Reading a minibinder's interface with a HepT-like protein

The target is a HepT-like domain-containing protein from Bacillota.

Target sequence: MREAAALRRLASEIATALGEVETITQEGEELAASLPAMETPKRPTLRALGSVLHDFYTAVEDVFELIAADLDGGVPTTSDWHRRLLRSMEEPVKEVRPRVISPELGVQLRDYLGFRHVFRNVYGHRLEWTRMMPLVEGLPALSIRFRAEAEEFCRHLEALADRLEGETP

Starting minibinder: KNLDEEAAEVWQDFDQSLANIVEKHGEEPDVLEMIEKLVEKYIKILEKLLEEYKDTADEEDLLTVKERIDDLEKFLEAVRIEMAANQ

Structure prediction before any mutation:
């Protein structure tokens, strides 16, 4: 079955991409664990944490792009396609797929996307840490939740592939 | 023009203005006040766009602009926290 095989391939590609999300999260956890309590990080560490947050959202977005390309007919083409892509993952596509993530997870991910959009111009400024700190602190729990919801979506893809193979004589 | 195009232009103006403030004034003692005023200005500009387009733009474009405003409000909160911590 070409369609069933395509769904299984997508699930496999998502699983591979989730490995990158986990790797980036582990880098952030290691950097955050080295921080003295109640102190702003030194500039090299601040830059490394900023890169982790940027790379984290980019890795999450890569998962969404895989899904949009394979199932939704492509990535949005509007000027702020990043936000439309994220929102589209909170919603089912009728007769095609369930939602990929819960709306609550979408709210949390939007903080990370918004940081990427706004704070690049304040790179290295003390203002950067005040905005980053809650994102860095929340990253491990958010990453676990994102992976769990993406894995549930993958289980849906596999179940759909099974049904398609079972329905074909 | 439509809302998506106008909001993108507004954001580009904000982004350039913020970059200019940080580059030219980043070491000055009143830089946070400059950033605060810039962010407040652009929140108001985006809110006016929402009102102008509320009955004509599609829902996705309206929601995207609302999210931009939310991002600026979170940034503004961070600015105000830093201003309070410094005095």
């Amino acid at each position: 079955m070409r369609e069933a095989a395509a769904l299984r391939r997508l699930a496999s590609e998502i699983a591979t991409a989730l490995g990158e999300v986990e790797t980036i999260t582990q880098e952030g956890e290691e950097l955050a664990a080295s921080l003295p309590a109640m102190e702003t990080p030194k500039r090299p560490t601040l830059r490394a944490l900023g890169s982790v947050l940027h790379d984290f959202y980019t890795a999450v977005e890569d998962v969404f792009e895989l899904i949009a390309a394979d199932l939704d007919g492509g990535v949005p083409t509007t000027s702020d396609w990043h936000r439309r892509l994220l929102r589209s993952m909170e919603e089912p596509v009728k007769e095609v797929r369930p939602r990929v993530i819960s709306p609550e997870l979408g709210v949390q991910l939007r903080d990370y996307l918004g940081f990427r959009h706004v704070f690049r111009n304040v790179y290295g400024h003390r203002l950067e840490w005040t905005r980053m700190m809650p994102l860095v602190e929340g990253l491990p729990a958010l990453s676990i939740r994102f992976r769990a919801e993406a894995e549930e979506f993958c289980r849906h893809l596999e179940a759909l592939a099974d049904r398609l193979e079972g329905e074909t004589p | 023009k439509n809302l998506d195009e106008e909001a993108a232009e507004v954001w580009q103006d904000f982004d350039q203005s913020l970059a200019n403030i940080v580059e030219k004034h980043g070491e000055e003692p009143d830089v946070l006040e400059m950033i605060e005023k810039l962010v407040e200005k652009y929140i108001k500009i985006l809110e006016k766009l929402l009102e102008e387009y509320k009955d004509t733009a599609d829902e996705e474009d309206l929601l995207t602009v609302k999210e931009r405003i939310d991002d600026l409000e979170k940034f503004l909160e961070a600015v105000r926290i830093e201003m309070a911590a410094n005095q």

Every structure and every change in binding described here is predicted, not measured.

The first round's replacement, R68Y, is worth a look, because it is predicted to improve binding. In the binder's third helix, R68 forms a salt bridge with target D80 but sits close to the like charge of target R83. Tyrosine hydrogen-bonds to D80 and lays its ring against D80, R83 and H117 of the target. It probably helps by keeping a polar link while removing the repulsion. This design becomes the incumbent.

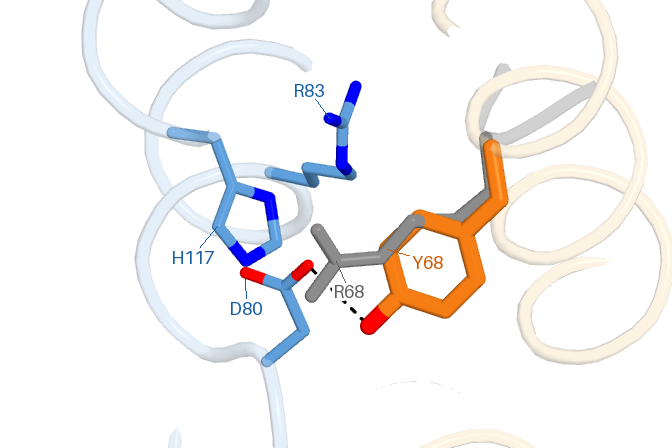
R68Y beside target D80, R83 and H117, with the old side chain in gray, the new one in orange and target residues in blue. The close-ups each come from a single predicted structure, whose polar contacts are dashed; a bond that most other predictions lack is treated as absent in the text.

The likely effect of L32F + D71S + F75Y is that binding gets much weaker. In the incumbent, second-helix L32 touches target L127, while third-helix D71 pairs with target R83 and F75 rests against target V118, V122 and L127. The variant cannot be placed reliably on the target. Losing a charge pair or pushing a hydroxyl into a greasy patch could each be costly, but their effects cannot be separated.

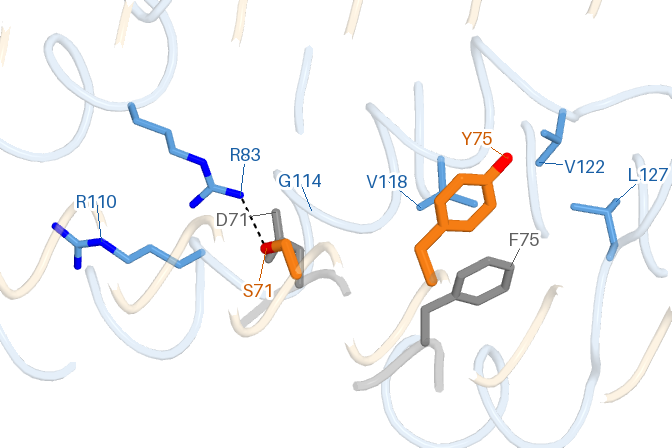
F75Y and D71S among target R83, R110, G114, V118, V122 and L127.

According to the prediction, L63W makes the binder far worse at holding the target. L63, in the third helix, leans on target R87. Tryptophan keeps that contact and reaches target R110, but binder E60 and T64 lose their hydrogen bonds to R87, and binder E67 loses its salt bridge to it. The bulky ring seems to buy surface contact at the expense of a polar network.

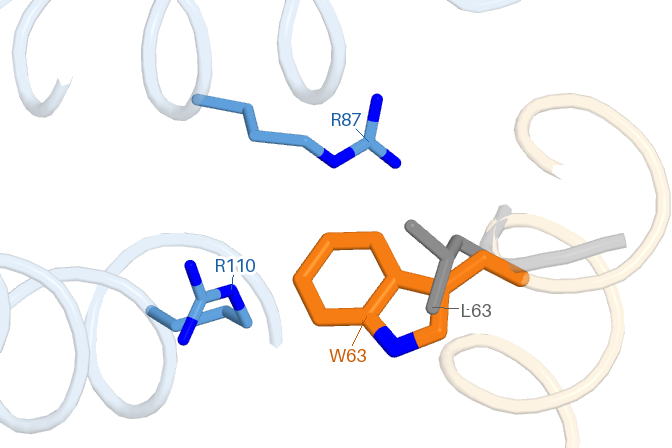
L63W with target R87 and R110.

The computed effect of E5Q on binding is neutral. This first-helix position only grazes target S79, as either glutamate or glutamine, so its charge appears to matter little. The incumbent stays.

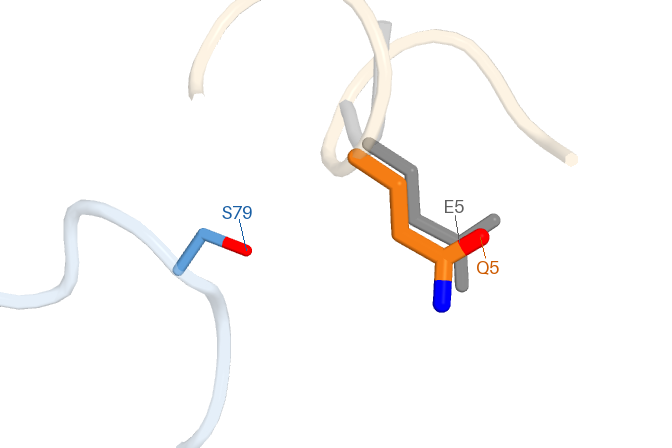
E5Q near target S79.

L18K + E67W + K74R deserves attention, because it is expected to impair binding severely. In the incumbent, first-helix L18 meets target V122, and third-helix K74 pairs with target D111. Binder E67 forms salt bridges with target R83, R87 and R110. No dependable complex emerges for the variant. Removing the acid from that arginine cluster is a plausible cause, though the other replacements may contribute.

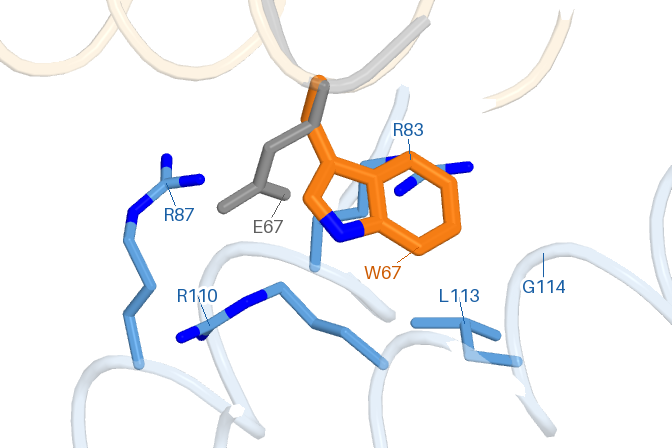
E67W overlaid on the earlier design's pose, with target R83, R87, R110, L113 and G114.

With A19H + T64E + A78S, binding is likely to get much weaker. Binder A19 in the first helix brushes target N121. In the third, T64 hydrogen-bonds to target R87 and A78 touches target T130. The variant's position on the target is uncertain, so the cause stays open. An acid at 64 might seem suited to the arginines, but it would also lie near the negative charge of target D80.

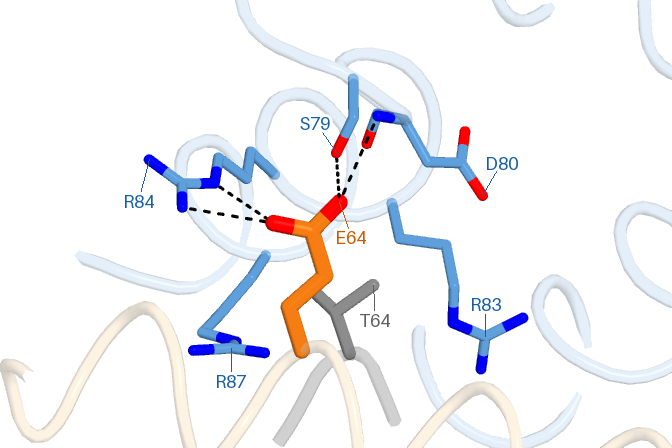
T64E among target S79, D80, R83, R84 and R87.

The prediction is that K74Y leaves the binder no better or worse at holding the target. Tyrosine gives up the lysine's salt bridge with target D111 while staying against target R131. Elsewhere, binder D70 no longer sits close to the like charge of D111, and binder D15 gains a salt bridge with target R120, which may compensate. The lysine's pairing looks dispensable, but the incumbent keeps K74.

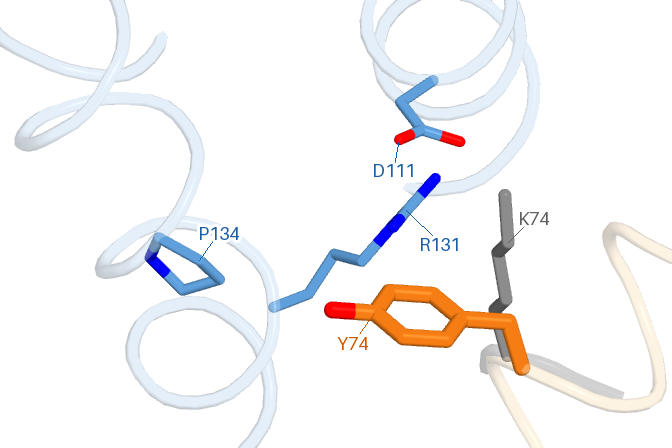
K74Y with target D111, R131 and P134.

The modelled effect of A8L + L32V + E67Q on binding is strongly negative. The binder's A8 lies at the edge of target S79, its L32 meets target L127, and its E67 serves the arginine cluster. Glutamine is about the size of glutamate but uncharged, so it cannot form those salt bridges. That could explain why no convincing complex is found, although the changes at 8 and 32 prevent a clean test.

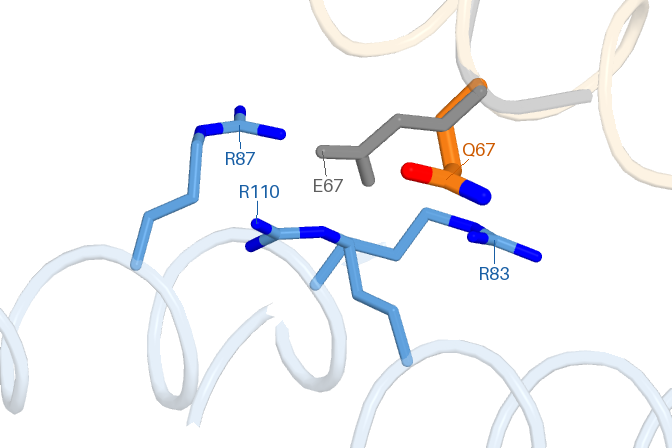
E67Q overlaid on the earlier design's pose, with target R83, R87 and R110.

E5S is worth noting, because it is not predicted to move binding. The shorter serine loses even the glutamate's glancing contact with target S79. Together with E5Q, this suggests that binder position 5 contributes little. The incumbent is unchanged.

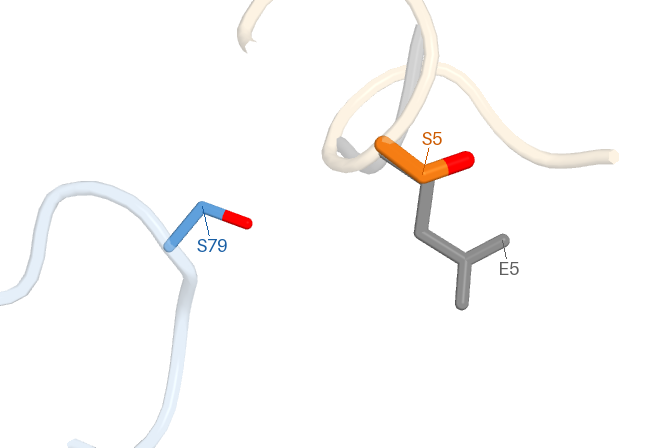
E5S near target S79.

The expected result of E67Y is that binding gets far weaker. Here binder E67 is replaced alone, and that is enough to leave the complex without a trustworthy arrangement. Tyrosine is both neutral and bulkier, so it probably cannot balance target R83, R87 and R110 or fit among them as glutamate does.

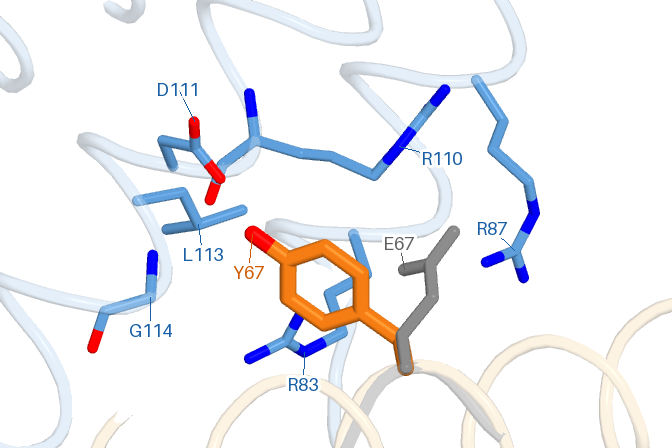
E67Y overlaid on the earlier design's pose, with target R83, R87, R110, D111, L113 and G114.

By the prediction, E60R + F75T + E82V makes the binder much worse at holding the target. These replacements span the third helix. E60 pairs with target R84 and R87, F75 covers the hydrophobic patch around target V118 and L127, and E82 bonds with target R126 and T130. The variant reverses a charge, shrinks a ring and removes an acid, and it has no reliable placement. Any of these could be responsible.

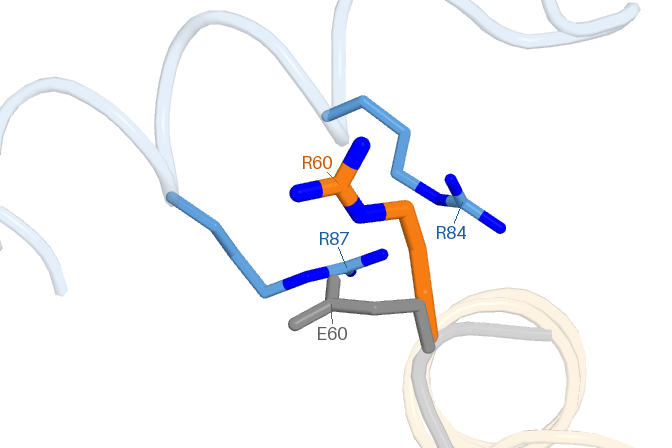
E60R overlaid on the earlier design's pose, with target R84 and R87.

The predicted effect of D4E + A8G + V22F on binding is strongly positive. All lie in the binder's first helix. The longer E4 keeps the aspartate's hydrogen bonds to target S79 and extends to target T78, while G8 gives up alanine's faint contact with S79. Where V22 only skimmed target V122, F22 settles against target Y123 and H125, whose rings suit an aromatic partner. Binder D71 also gains a hydrogen bond to target H117, though binder D15 loses one to target N121. The credit belongs to the set, which joins R68Y in the new incumbent.

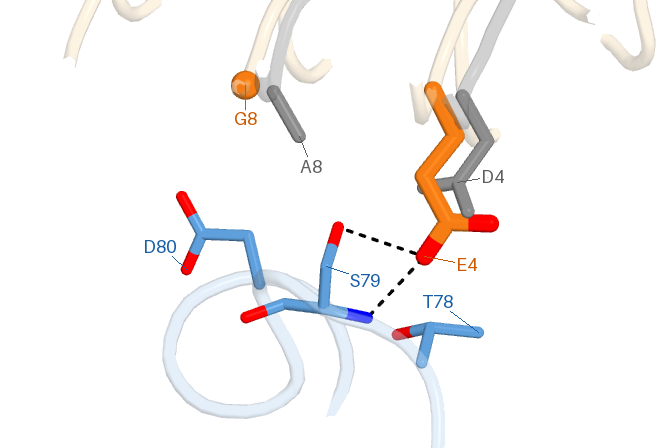
D4E and A8G beside target T78, S79 and D80.

E60K merits a look, because it is computed to impair binding greatly. Binder E60 lies against target R84 and forms a salt bridge and a backbone hydrogen bond with target R87. Lysine loses these and makes only passing contact with target R87 and E91. A positive side chain is presumably repelled by this basic surface, which also fits the earlier result that included E60R.

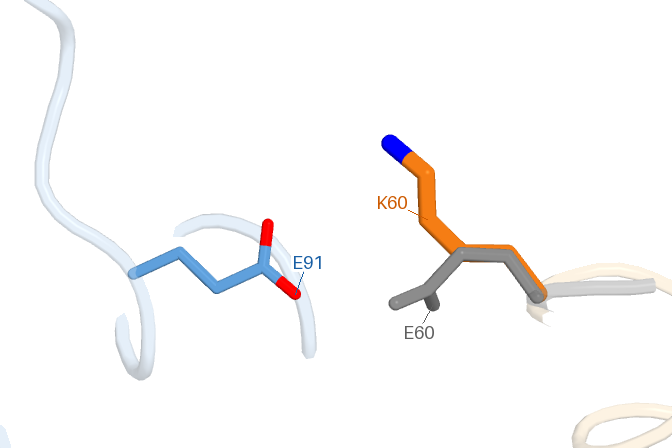
E60K near target E91, with the old binder overlaid on the new pose.

The likely effect of E67Y, now made in the new incumbent, is again that binding gets far weaker. The glutamate's salt bridges to target R83, R87 and R110 are removed, and the binder cannot be positioned with confidence. The changes in the first helix apparently cannot make up for this loss.

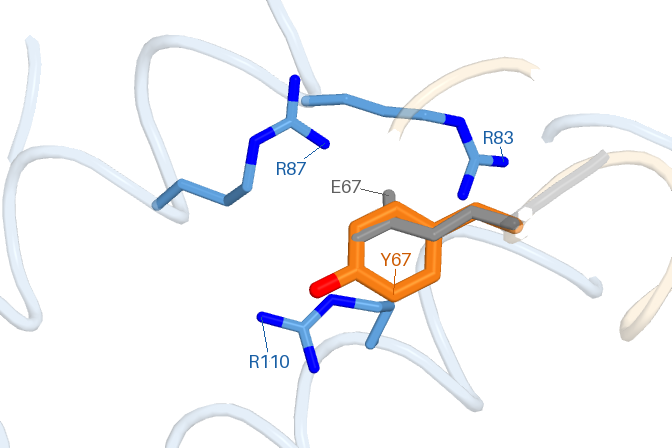
E67Y overlaid on the earlier design's pose, with target R83, R87 and R110.

According to the prediction, D15G makes the binder much worse at holding the target. First-helix D15 only lightly contacts target V118, R120 and Y123, and glycine makes no lasting contact. That small local change hardly explains the result. Glycine may loosen the middle of the helix, and more distant contacts do slip: binder I35 leaves target L127, and binder D71 loses its hydrogen bond to target H117.

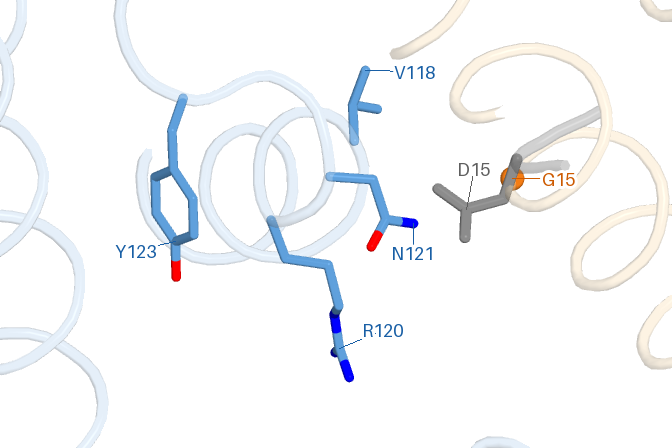
D15G with target V118, R120, N121 and Y123.

The computed effect of W11I on binding is sharply negative. First-helix W11 hydrogen-bonds to target H117 and lies across H117 and V118. Isoleucine is hydrophobic too, but it is shorter, has no side-chain hydrogen-bond donor and fails to stay in touch with the target. Binder E4 also loses its packing against target T78 and S79, and binder F22 leaves target Y123, suggesting that the tryptophan helps seat the whole helix.

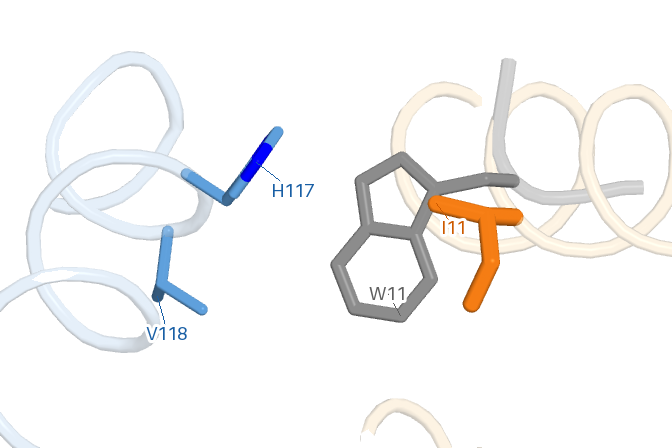
W11I beside target H117 and V118.

F22L is instructive, because it is predicted to impair binding, by a clear but not drastic margin. Leucine keeps the binder's contact with target H125 but trades target Y123 for V122. A flat ring probably matches this loop better than a branched side chain does. That supports a role for F22 in the earlier gain, without showing how much E4 or G8 added.

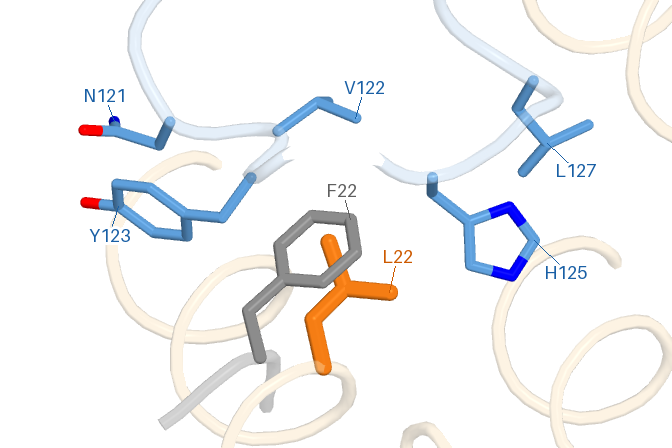
F22L among target N121, V122, Y123, H125 and L127.

With W11Q + Y68R + E82Y, the expectation is that binding gets much weaker. The binder loses its tryptophan against target H117 and V118, regains the arginine that sat near target R83, and gives up the acid paired with target R126. No credible complex results. Earlier rounds make the changes at 11 and 68 suspect, but the separate cost of E82Y is unknown.

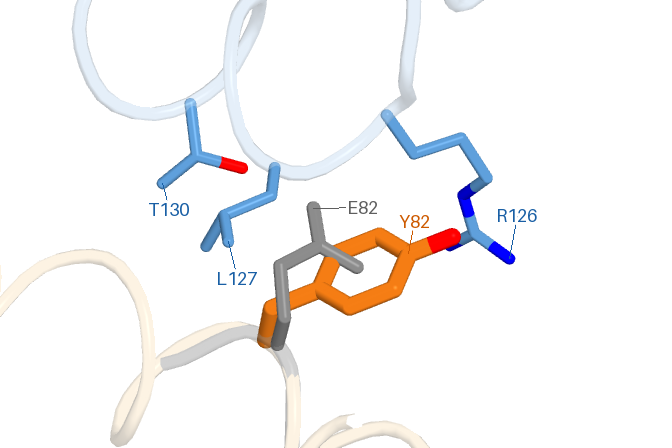
E82Y overlaid on the earlier design's pose, with target R126, L127 and T130.

The best design overall carries D4E + A8G + V22F + R68Y. It is predicted to bind far better than the starting design, with a confidently modelled interface.

Final sequence: KNLEEEAGEVWQDFDQSLANIFEKHGEEPDVLEMIEKLVEKYIKILEKLLEEYKDTADEEDLLTVKEYIDDLEKFLEAVRIEMAANQ

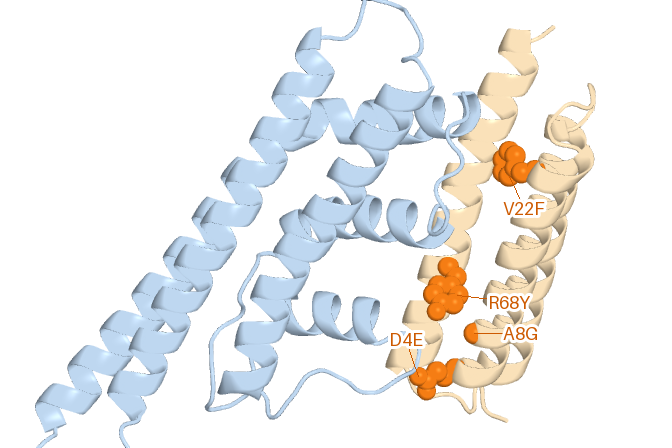
The whole final complex, with the target in pale blue, the binder in pale orange and side chains that differ from the start as orange spheres.

The predictions favor a binder that presents acids to the target's arginines. Binder E67, facing target R83, R87 and R110, and binder E60, facing R84 and R87, have the firmest support. Binder D71 and E82 also pair with arginines, at target R83 and R126, but neither is tested alone. Binder position 68 does better with tyrosine than with arginine, bonding to target D80 without bringing a positive charge near R83.

They also favor aromatic rings in particular places: binder W11 against target H117 and V118, and binder F22 against target Y123 and H125. Binder F75 covers target V118, F119 and L127, though it is only ever changed alongside other residues, as is binder position 4, where an acid bonds to target S79. Binder position 5 tolerates other polar side chains, and 74 accepts tyrosine. The replacements to avoid, on these predictions, are a positive charge at 60, loss of the acid at 67, tryptophan's bulk at 63, glycine at 15, and aliphatic substitutes for the rings at 11 and 22.